Scientist: The target is a DUF2262 domain-containing protein from Flavobacteriales, possibly a single domain of it: MKTKRNKHQVLTKFGEILFEEYEFQNEWIAKIPDDNYEISFIIENKIDWDLIKQIVEELIDKKKNLTEIAESVLIPFYKSIFNNEYQEREGYFELICIEIKKYDGNYENFKCEINLCFAIHSKTNFVMDPYATYSCTFLKEYYNYVLAKVEREI

The starting antibody Fv, numbered sequentially along each chain, is: VH: QVQLQQSGPEVVKPGASVKMSCKASGYPFNYRYTHWVRQKPGQGLDWIGYISTNGRYMDYDEKFKGKATLTSDTSTSTAYMELSSLRSEDTAVYYCARPIPRYKVFSPLAYWGQGTLVTVSS VL: DIVMTQSPDSLAVSLGERVTMNCKSSQSLFYSPDQINLLAWYQQKPGQSPKLLIYWASTRASGVPDRFSGSGSGTDFTLTISSVQAEDVAVYYCQQSLSGPTFGGGTKLEIK

Here is the predicted structure of the unmutated complex.
Amino acid sequence: MKTKRNKHQVLTKFGEILFEEYEFQNEWIAKIPDDNYEISFIIENKIDWDLIKQIVEELIDKKKNLTEIAESVLIPFYKSIFNNEYQEREGYFELICIEIKKYDGNYENFKCEINLCFAIHSKTNFVMDPYATYSCTFLKEYYNYVLAKVEREI
Amino acid sequence: QVQLQQSGPEVVKPGASVKMSCKASGYPFNYRYTHWVRQKPGQGLDWIGYISTNGRYMDYDEKFKGKATLTSDTSTSTAYMELSSLRSEDTAVYYCARPIPRYKVFSPLAYWGQGTLVTVSS
Amino acid sequence: DIVMTQSPDSLAVSLGERVTMNCKSSQSLFYSPDQINLLAWYQQKPGQSPKLLIYWASTRASGVPDRFSGSGSGTDFTLTISSVQAEDVAVYYCQQSLSGPTFGGGTKLEIK
């Protein structure tokens, strides 16, 4: 039996991004073609796709900066949880998802709350903490993203 | 409803290889990990390994290293397992399973496929 | 490898009886960073795939009836069915996830 999902193509300056509606997860989700992460937002009755396009373009553009900020706090956060038993290990945080939690505004001035979700891997690409994900919540108002929250979730 | 659909049964001779598939339906490719589990006839469950959806992160139980090879095709949301150098002892049902929440490797395995029966006979 | 040992291998009970079955691990499954025990229970009915019942030793999965409960910590764990129903005929497996997952040998439940 075929499963039909609603789809919406967003044409960005970085290429075409295909969002698919996943009712079970209550999310629209797009795999970013040149990278190994997804962008998602909550299913709503009325979607401003022009605003979504603008938010997505900005998130792709700022991904490197946001992930660097996130890593700078996640590394010491990880170490504080696992104490010295992981001090000798080298690891890195892989971005796996950007969740657009809330958004408001228009093309020129929008606000959003986004959550960057990570897994931690060793340099041999072994998953170092298989029980949890790590996340950083950013709030964007006007020009700047501000880190608001750091979490480890099981 | 979330479902994992596995490929159909295989009957093969000793020494052959088999490649089976596990495709997710009704939910997104944001499921990051697929696990594989073996059940020999009338026996318990043996964990084989896992693979991430992007195919870059995987691990195997020691006894399946060199026997099983896991791959993933993100464009079709399909995970694959190839078993090589099959012997009669490899006759079993092979399950795929996925954890919830979707981003954790060793989260509880909440979704299971229907199993793929592999029969190795001379 | 962490070895998981289940007992008894099988048991037969009357409808409505209380049933307990045991699972022992060769190492503590207590995961101190999160203060949880990394132990799950699965039910496998005849001809079906396994289904998750309990995780973190005592947390029921969604849709699992209240008659199923898990307890224990460290190396000793118990699955309890407070009032056995006909549809509970199955093999029950415990599974550790502190390392590469391993399963117990199973406990087969039958109705007299």

Colleague: Every structure and binding outcome here comes from computation, not experiment.

Scientist: What does heavy-chain P to R at position 101 do?

Colleague: It is predicted to improve binding, and this mutant becomes the incumbent. In CDR-H3, the proline has no stable target contact, and the arginine only grazes target I154. Elsewhere, heavy-chain Y50 gains a hydrogen bond to the target's V127 backbone, while heavy-chain N54 and K104 meet target N36 and T133, respectively. The benefit may therefore be indirect, through how the loop sits.

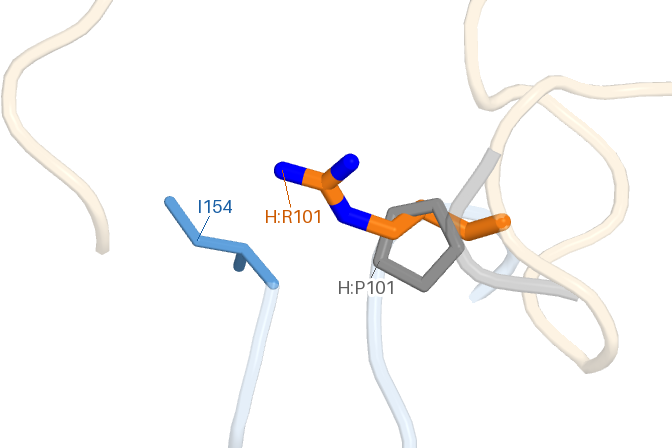
Heavy-chain P to R at position 101 near target I154, with the old side chain gray, the new one orange and target residues blue. Only one of the repeated predictions is pictured each time, with dashes for its possible hydrogen bonds; the discussion ignores those that don't recur across predictions.

Scientist: And light-chain P to E at position 33?

Colleague: That is predicted to impair binding. Both side chains rest against target F82 from CDR-L1, but a charged carboxylate plausibly suits that aromatic surface less than proline's nonpolar ring. Heavy-chain N30 also loses its hydrogen bond to target E38.

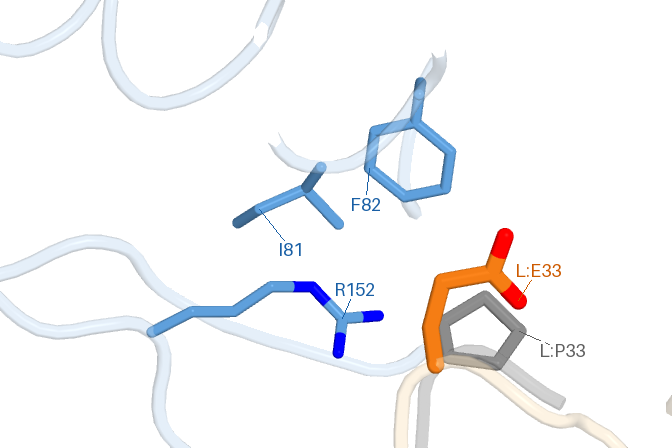
Light-chain P to E at position 33, with target I81, F82 and R152.

Scientist: What about heavy-chain Y to R at position 50 with light-chain D to G at position 34?

Colleague: The pair is predicted to impair binding severely. In the incumbent, the CDR-H2 tyrosine lies against target V127 and bonds to its backbone, while the CDR-L1 aspartate forms a salt bridge with target R152 and touches I154. Glycine cannot supply that charge pairing, but the mutant has no reliable modelled pose, and either mutation could be responsible.

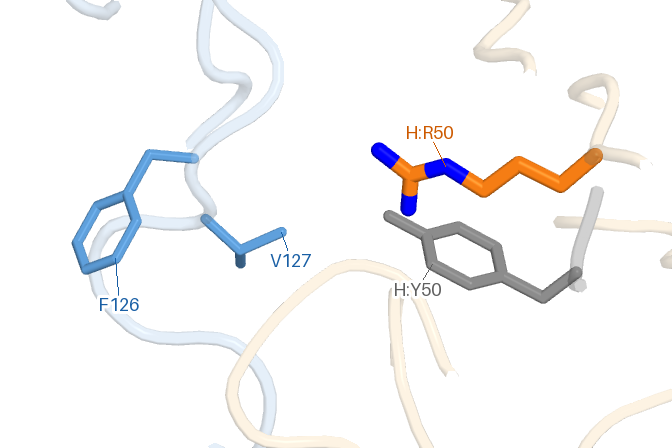
Heavy-chain Y to R at position 50, with target F126 and V127.

Scientist: How does light-chain S to H at position 97 fare?

Colleague: Predicted binding is essentially unchanged, so the incumbent stays. The CDR-L3 serine hydrogen-bonds through its backbone to target Y131, which histidine only brushes. The heavy-chain N30 and Y50 hydrogen bonds go too, suggesting that none of these bonds is indispensable.

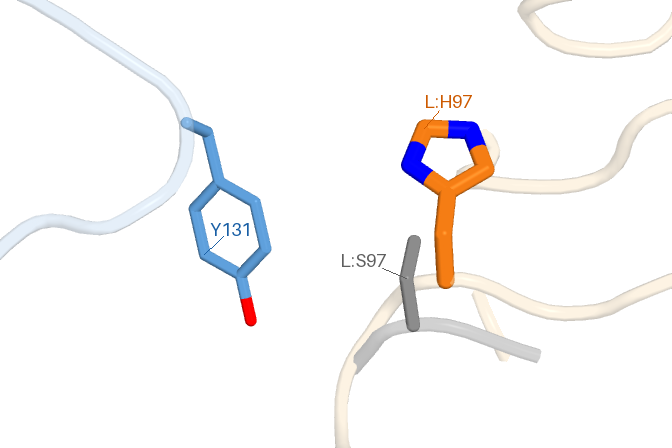
Light-chain S to H at position 97 beside target Y131.

Scientist: Suppose the heavy chain takes R to Y at position 101 and Y to T at position 103?

Colleague: Together they are predicted to impair binding sharply. Position 101 loses only a glancing contact with target I154. At 103, tyrosine covers target I96 and C97 and hydrogen-bonds to E38, whereas threonine retains just I96. Lost reach is a likely cause, though removing the helpful arginine may also matter.

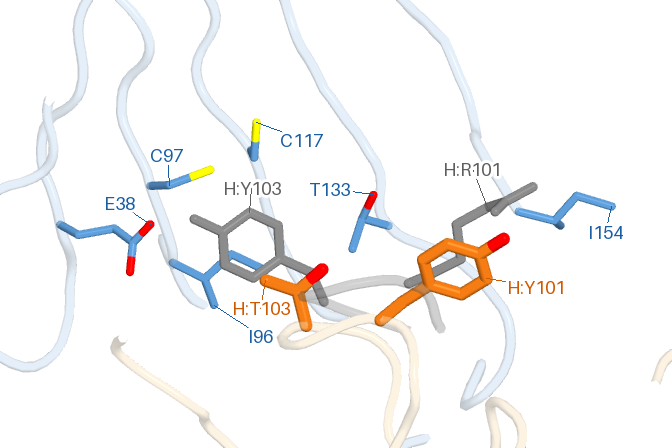
Heavy-chain Y to T at position 103 and R to Y at position 101, with target residues including E38, I96, C97 and I154.

Scientist: Next, heavy-chain R to S at position 102 with light-chain P to F at position 33?

Colleague: This mutant is predicted to impair binding. Serine gives up arginine's salt bridge to target E27 and hydrogen bond to Q25. Phenylalanine keeps target F82 and adds I81. Heavy-chain R32 also loses its salt bridge to target E94, which heavy-chain Y31 now engages. The lost charge pairing may outweigh the added packing, but the effects cannot be separated.

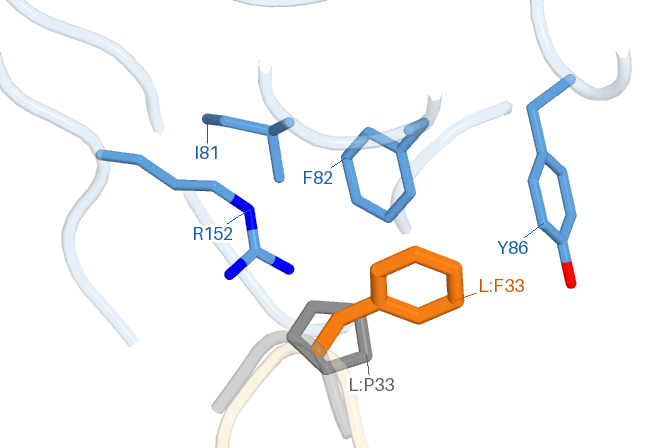
Light-chain P to F at position 33, with target I81, F82, Y86 and R152.

Scientist: What happens with heavy-chain Y to H at position 50 alone?

Colleague: The mutation is predicted to impair binding, despite a new hydrogen bond between light-chain Y31 and target D129. Tyrosine's packing and hydrogen bond at target V127 both disappear. Since losing the bond was tolerated earlier, the larger, less polar ring may be what counts.

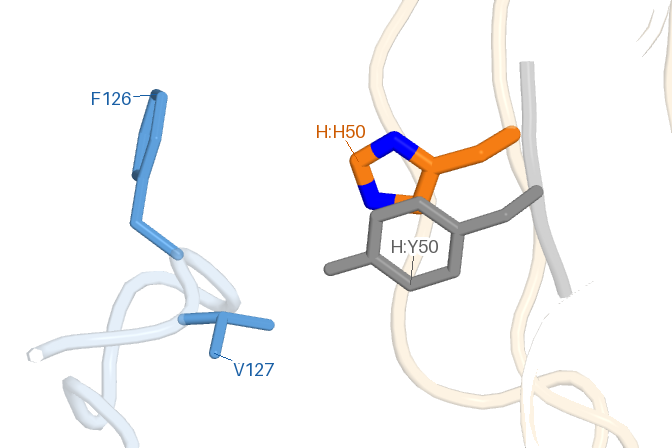
Heavy-chain Y to H at position 50 near target F126 and V127.

Scientist: And heavy-chain P to I at position 28 with light-chain S to D at position 32?

Colleague: These are predicted to improve binding, and both enter the incumbent. The CDR-H1 proline sits against target R5 and Y22, yet isoleucine makes no lasting contact. Neither serine nor aspartate does at light-chain 32. The contacts leave this gain unexplained.

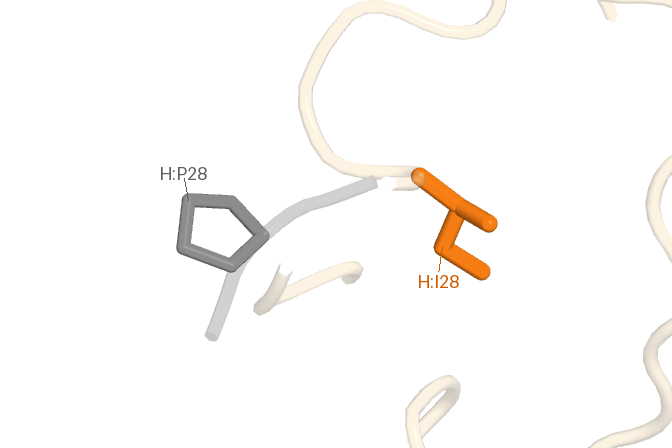
Heavy-chain P to I at position 28, with the old binder overlaid on the new pose and no target residue close enough to draw.

Scientist: How about heavy-chain R to P at position 56 and V to G at position 105?

Colleague: That combination is predicted to impair binding greatly. Proline loses arginine's faint contacts with target N36 and N125. Glycine keeps the backbone hydrogen bond to target P130 but lacks valine's packing against V127 and P130. Heavy-chain Y33 and Y50 also leave target V127. Uncovering this nonpolar patch may be costly, though proline could also distort CDR-H2.

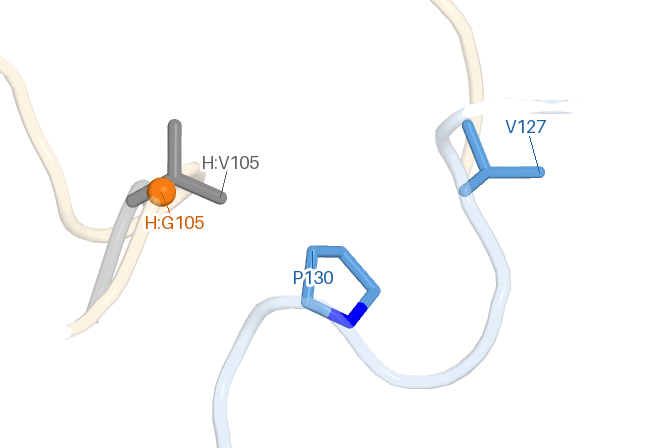
Heavy-chain V to G at position 105, with target V127 and P130.

Scientist: What of heavy-chain F to H at position 106 with light-chain P to A at position 33?

Colleague: Again, the mutations are predicted to impair binding by a wide margin. Histidine keeps phenylalanine's backbone bond to target P130 and its packing on P130 and Y131, but may be too polar there. Alanine loses target F82, merely skimming I81 and R152. Heavy-chain Y33 also leaves target V127. Either mutation could contribute.

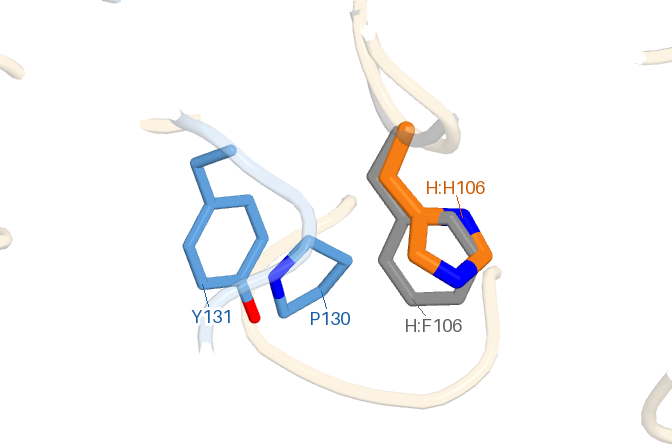
Heavy-chain F to H at position 106 beside target P130 and Y131.

Scientist: Then heavy-chain N to H at position 30 and Y to L at position 33?

Colleague: They are predicted to impair binding heavily. The incumbent's asparagine touches target Y22 and hydrogen-bonds to E38, and its tyrosine leans on target V127. These CDR-H1 replacements may fit poorly, but without a trustworthy pose their contacts are unknown.

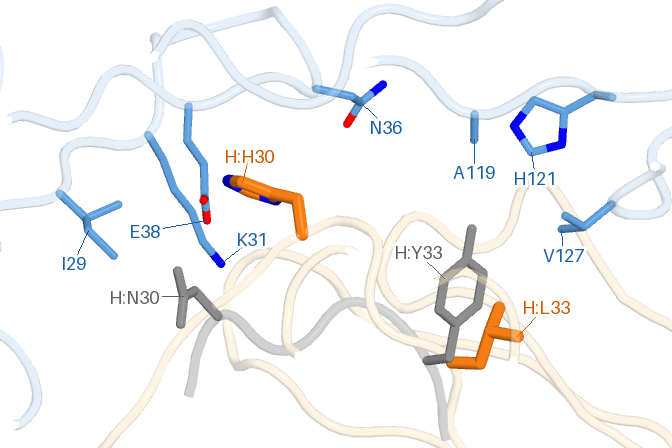
Heavy-chain N to H at position 30 and Y to L at position 33, overlaid on the incumbent's pose, with target residues including E38 and V127.

Scientist: What if heavy-chain F to Y at position 29 accompanies light-chain D to S at position 32?

Colleague: Binding is predicted to stay about level, and neither is kept. Phenylalanine grazes target R5, Y22 and K31, and tyrosine only Y22. Light-chain 32 stays out of steady contact. This hints that the earlier gain owes more to heavy-chain I28, though the accompanying mutation prevents a clean test.

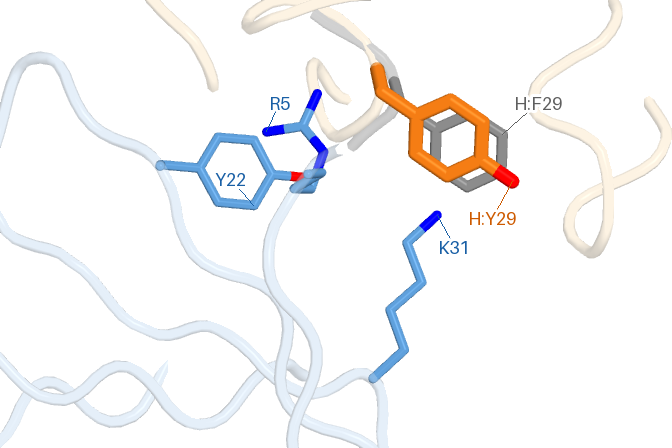
Heavy-chain F to Y at position 29, with target R5, Y22 and K31.

Scientist: And heavy-chain Y to L at position 27 with Y to D at position 57?

Colleague: The mutant is predicted to impair binding. Position 27 trades faint contacts with target Y22 and E23 for packing on F24 and a backbone bond to Q25. At 57, tyrosine hydrogen-bonds to target Y92 and E94 and lies against H121 and N125, while aspartate keeps only H121. A short, negative side chain near target E94 seems the likelier problem.

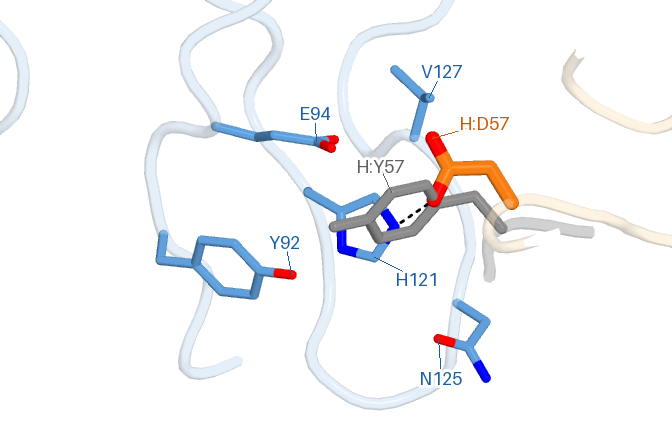
Heavy-chain Y to D at position 57, with target Y92, E94, H121, N125 and V127.

Scientist: What comes of heavy-chain Y to I at position 103 and F to Y at position 106?

Colleague: This is predicted to impair binding markedly. Isoleucine touches target I96 and T133 but loses C97 and the hydrogen bond to E38. Tyrosine at 106 still packs against target P130 and Y131 and adds V127, but loses the backbone bond to P130. Heavy-chain Y33 and Y50 leave target V127 too. Lost reach at 103 and added polarity at 106 would both fit the earlier mutants.

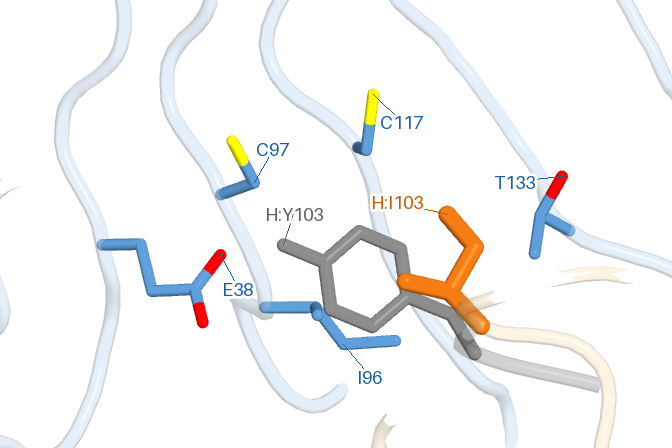
Heavy-chain Y to I at position 103, with target E38, I96, C97, C117 and T133.

Scientist: How about heavy-chain V to P at position 105 and F to L at position 106?

Colleague: The pair is predicted to improve binding and joins the incumbent. Proline keeps valine's packing against target V127 and P130 but, lacking an amide hydrogen, loses the backbone bond. Leucine preserves phenylalanine's contacts with target P130 and Y131, backbone bond included. Nonpolar coverage and a stiffer loop may help, though neither mutation earns the credit alone. Elsewhere, heavy-chain Y27 gains target E20 and I29, and heavy-chain I28 bonds through its backbone to target K31. The heavy-chain R32 salt bridge and Y50 hydrogen bond are lost.

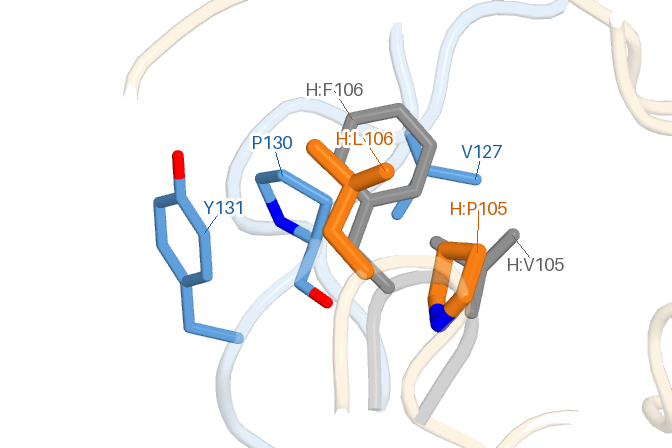
Heavy-chain F to L at position 106 and V to P at position 105, with target V127, P130 and Y131.

Scientist: And heavy-chain M to L at position 58 with light-chain S to G at position 99?

Colleague: No appreciable change in binding is predicted, so the incumbent stands. Before and after, these positions only skim target N125 and Y131, respectively, which probably explains their tolerance.

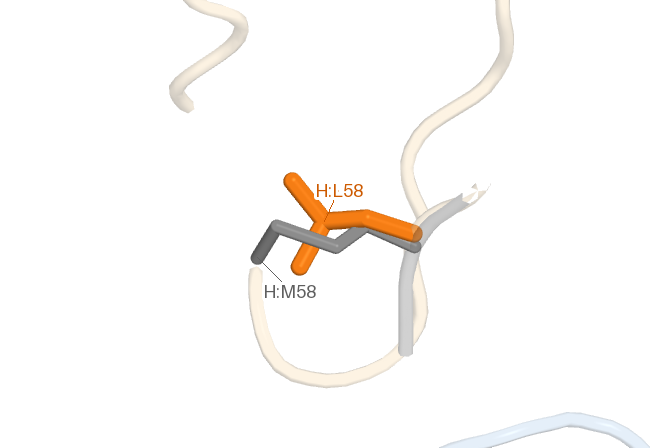
Heavy-chain M to L at position 58, with no target residue close enough to draw.

Scientist: Which design is best overall?

Colleague: The incumbent, with heavy-chain I28, R101, P105 and L106 and light-chain D32. It has a confidently modelled interface and is predicted to bind far better than the start: VH: QVQLQQSGPEVVKPGASVKMSCKASGYIFNYRYTHWVRQKPGQGLDWIGYISTNGRYMDYDEKFKGKATLTSDTSTSTAYMELSSLRSEDTAVYYCARPIRRYKPLSPLAYWGQGTLVTVSS VL: DIVMTQSPDSLAVSLGERVTMNCKSSQSLFYDPDQINLLAWYQQKPGQSPKLLIYWASTRASGVPDRFSGSGSGTDFTLTISSVQAEDVAVYYCQQSLSGPTFGGGTKLEIK

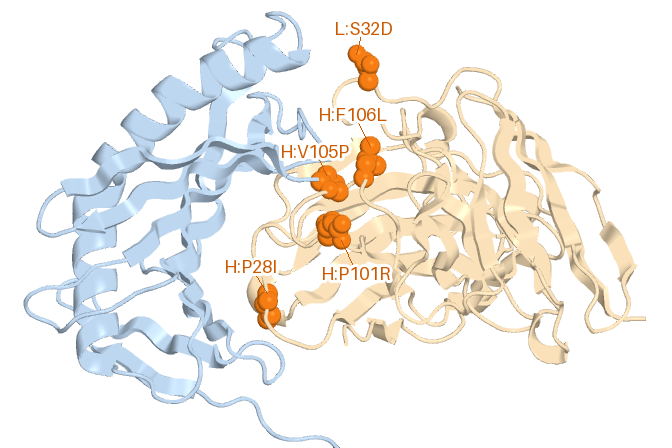
The final complex, with the target pale blue, the binder pale orange and side chains differing from the start as orange spheres.

Scientist: So what does this target want from a binder?

Colleague: The predictions favor nonpolar side chains at heavy-chain 105 and 106, covering target V127, P130 and Y131. They favor heavy-chain tyrosines at 103 against target I96 and C97, at 57 by target Y92, E94 and H121, and at 33 and 50 near target V127. Heavy-chain R102 pairs with target E27, light-chain D34 with target R152, and light-chain P33 suits target F82. Heavy-chain K104 holds the target's C-terminus throughout, though it is never varied.

Much of this is inferred from paired mutations. With that caveat, the predictions argue against shrinking those tyrosines, breaking those salt bridges, or placing glycine at heavy-chain 105, polar rings at heavy-chain 106 or a negative charge at light-chain 33. They also favor exploring loop positions with little direct contact, as heavy-chain R101 shows.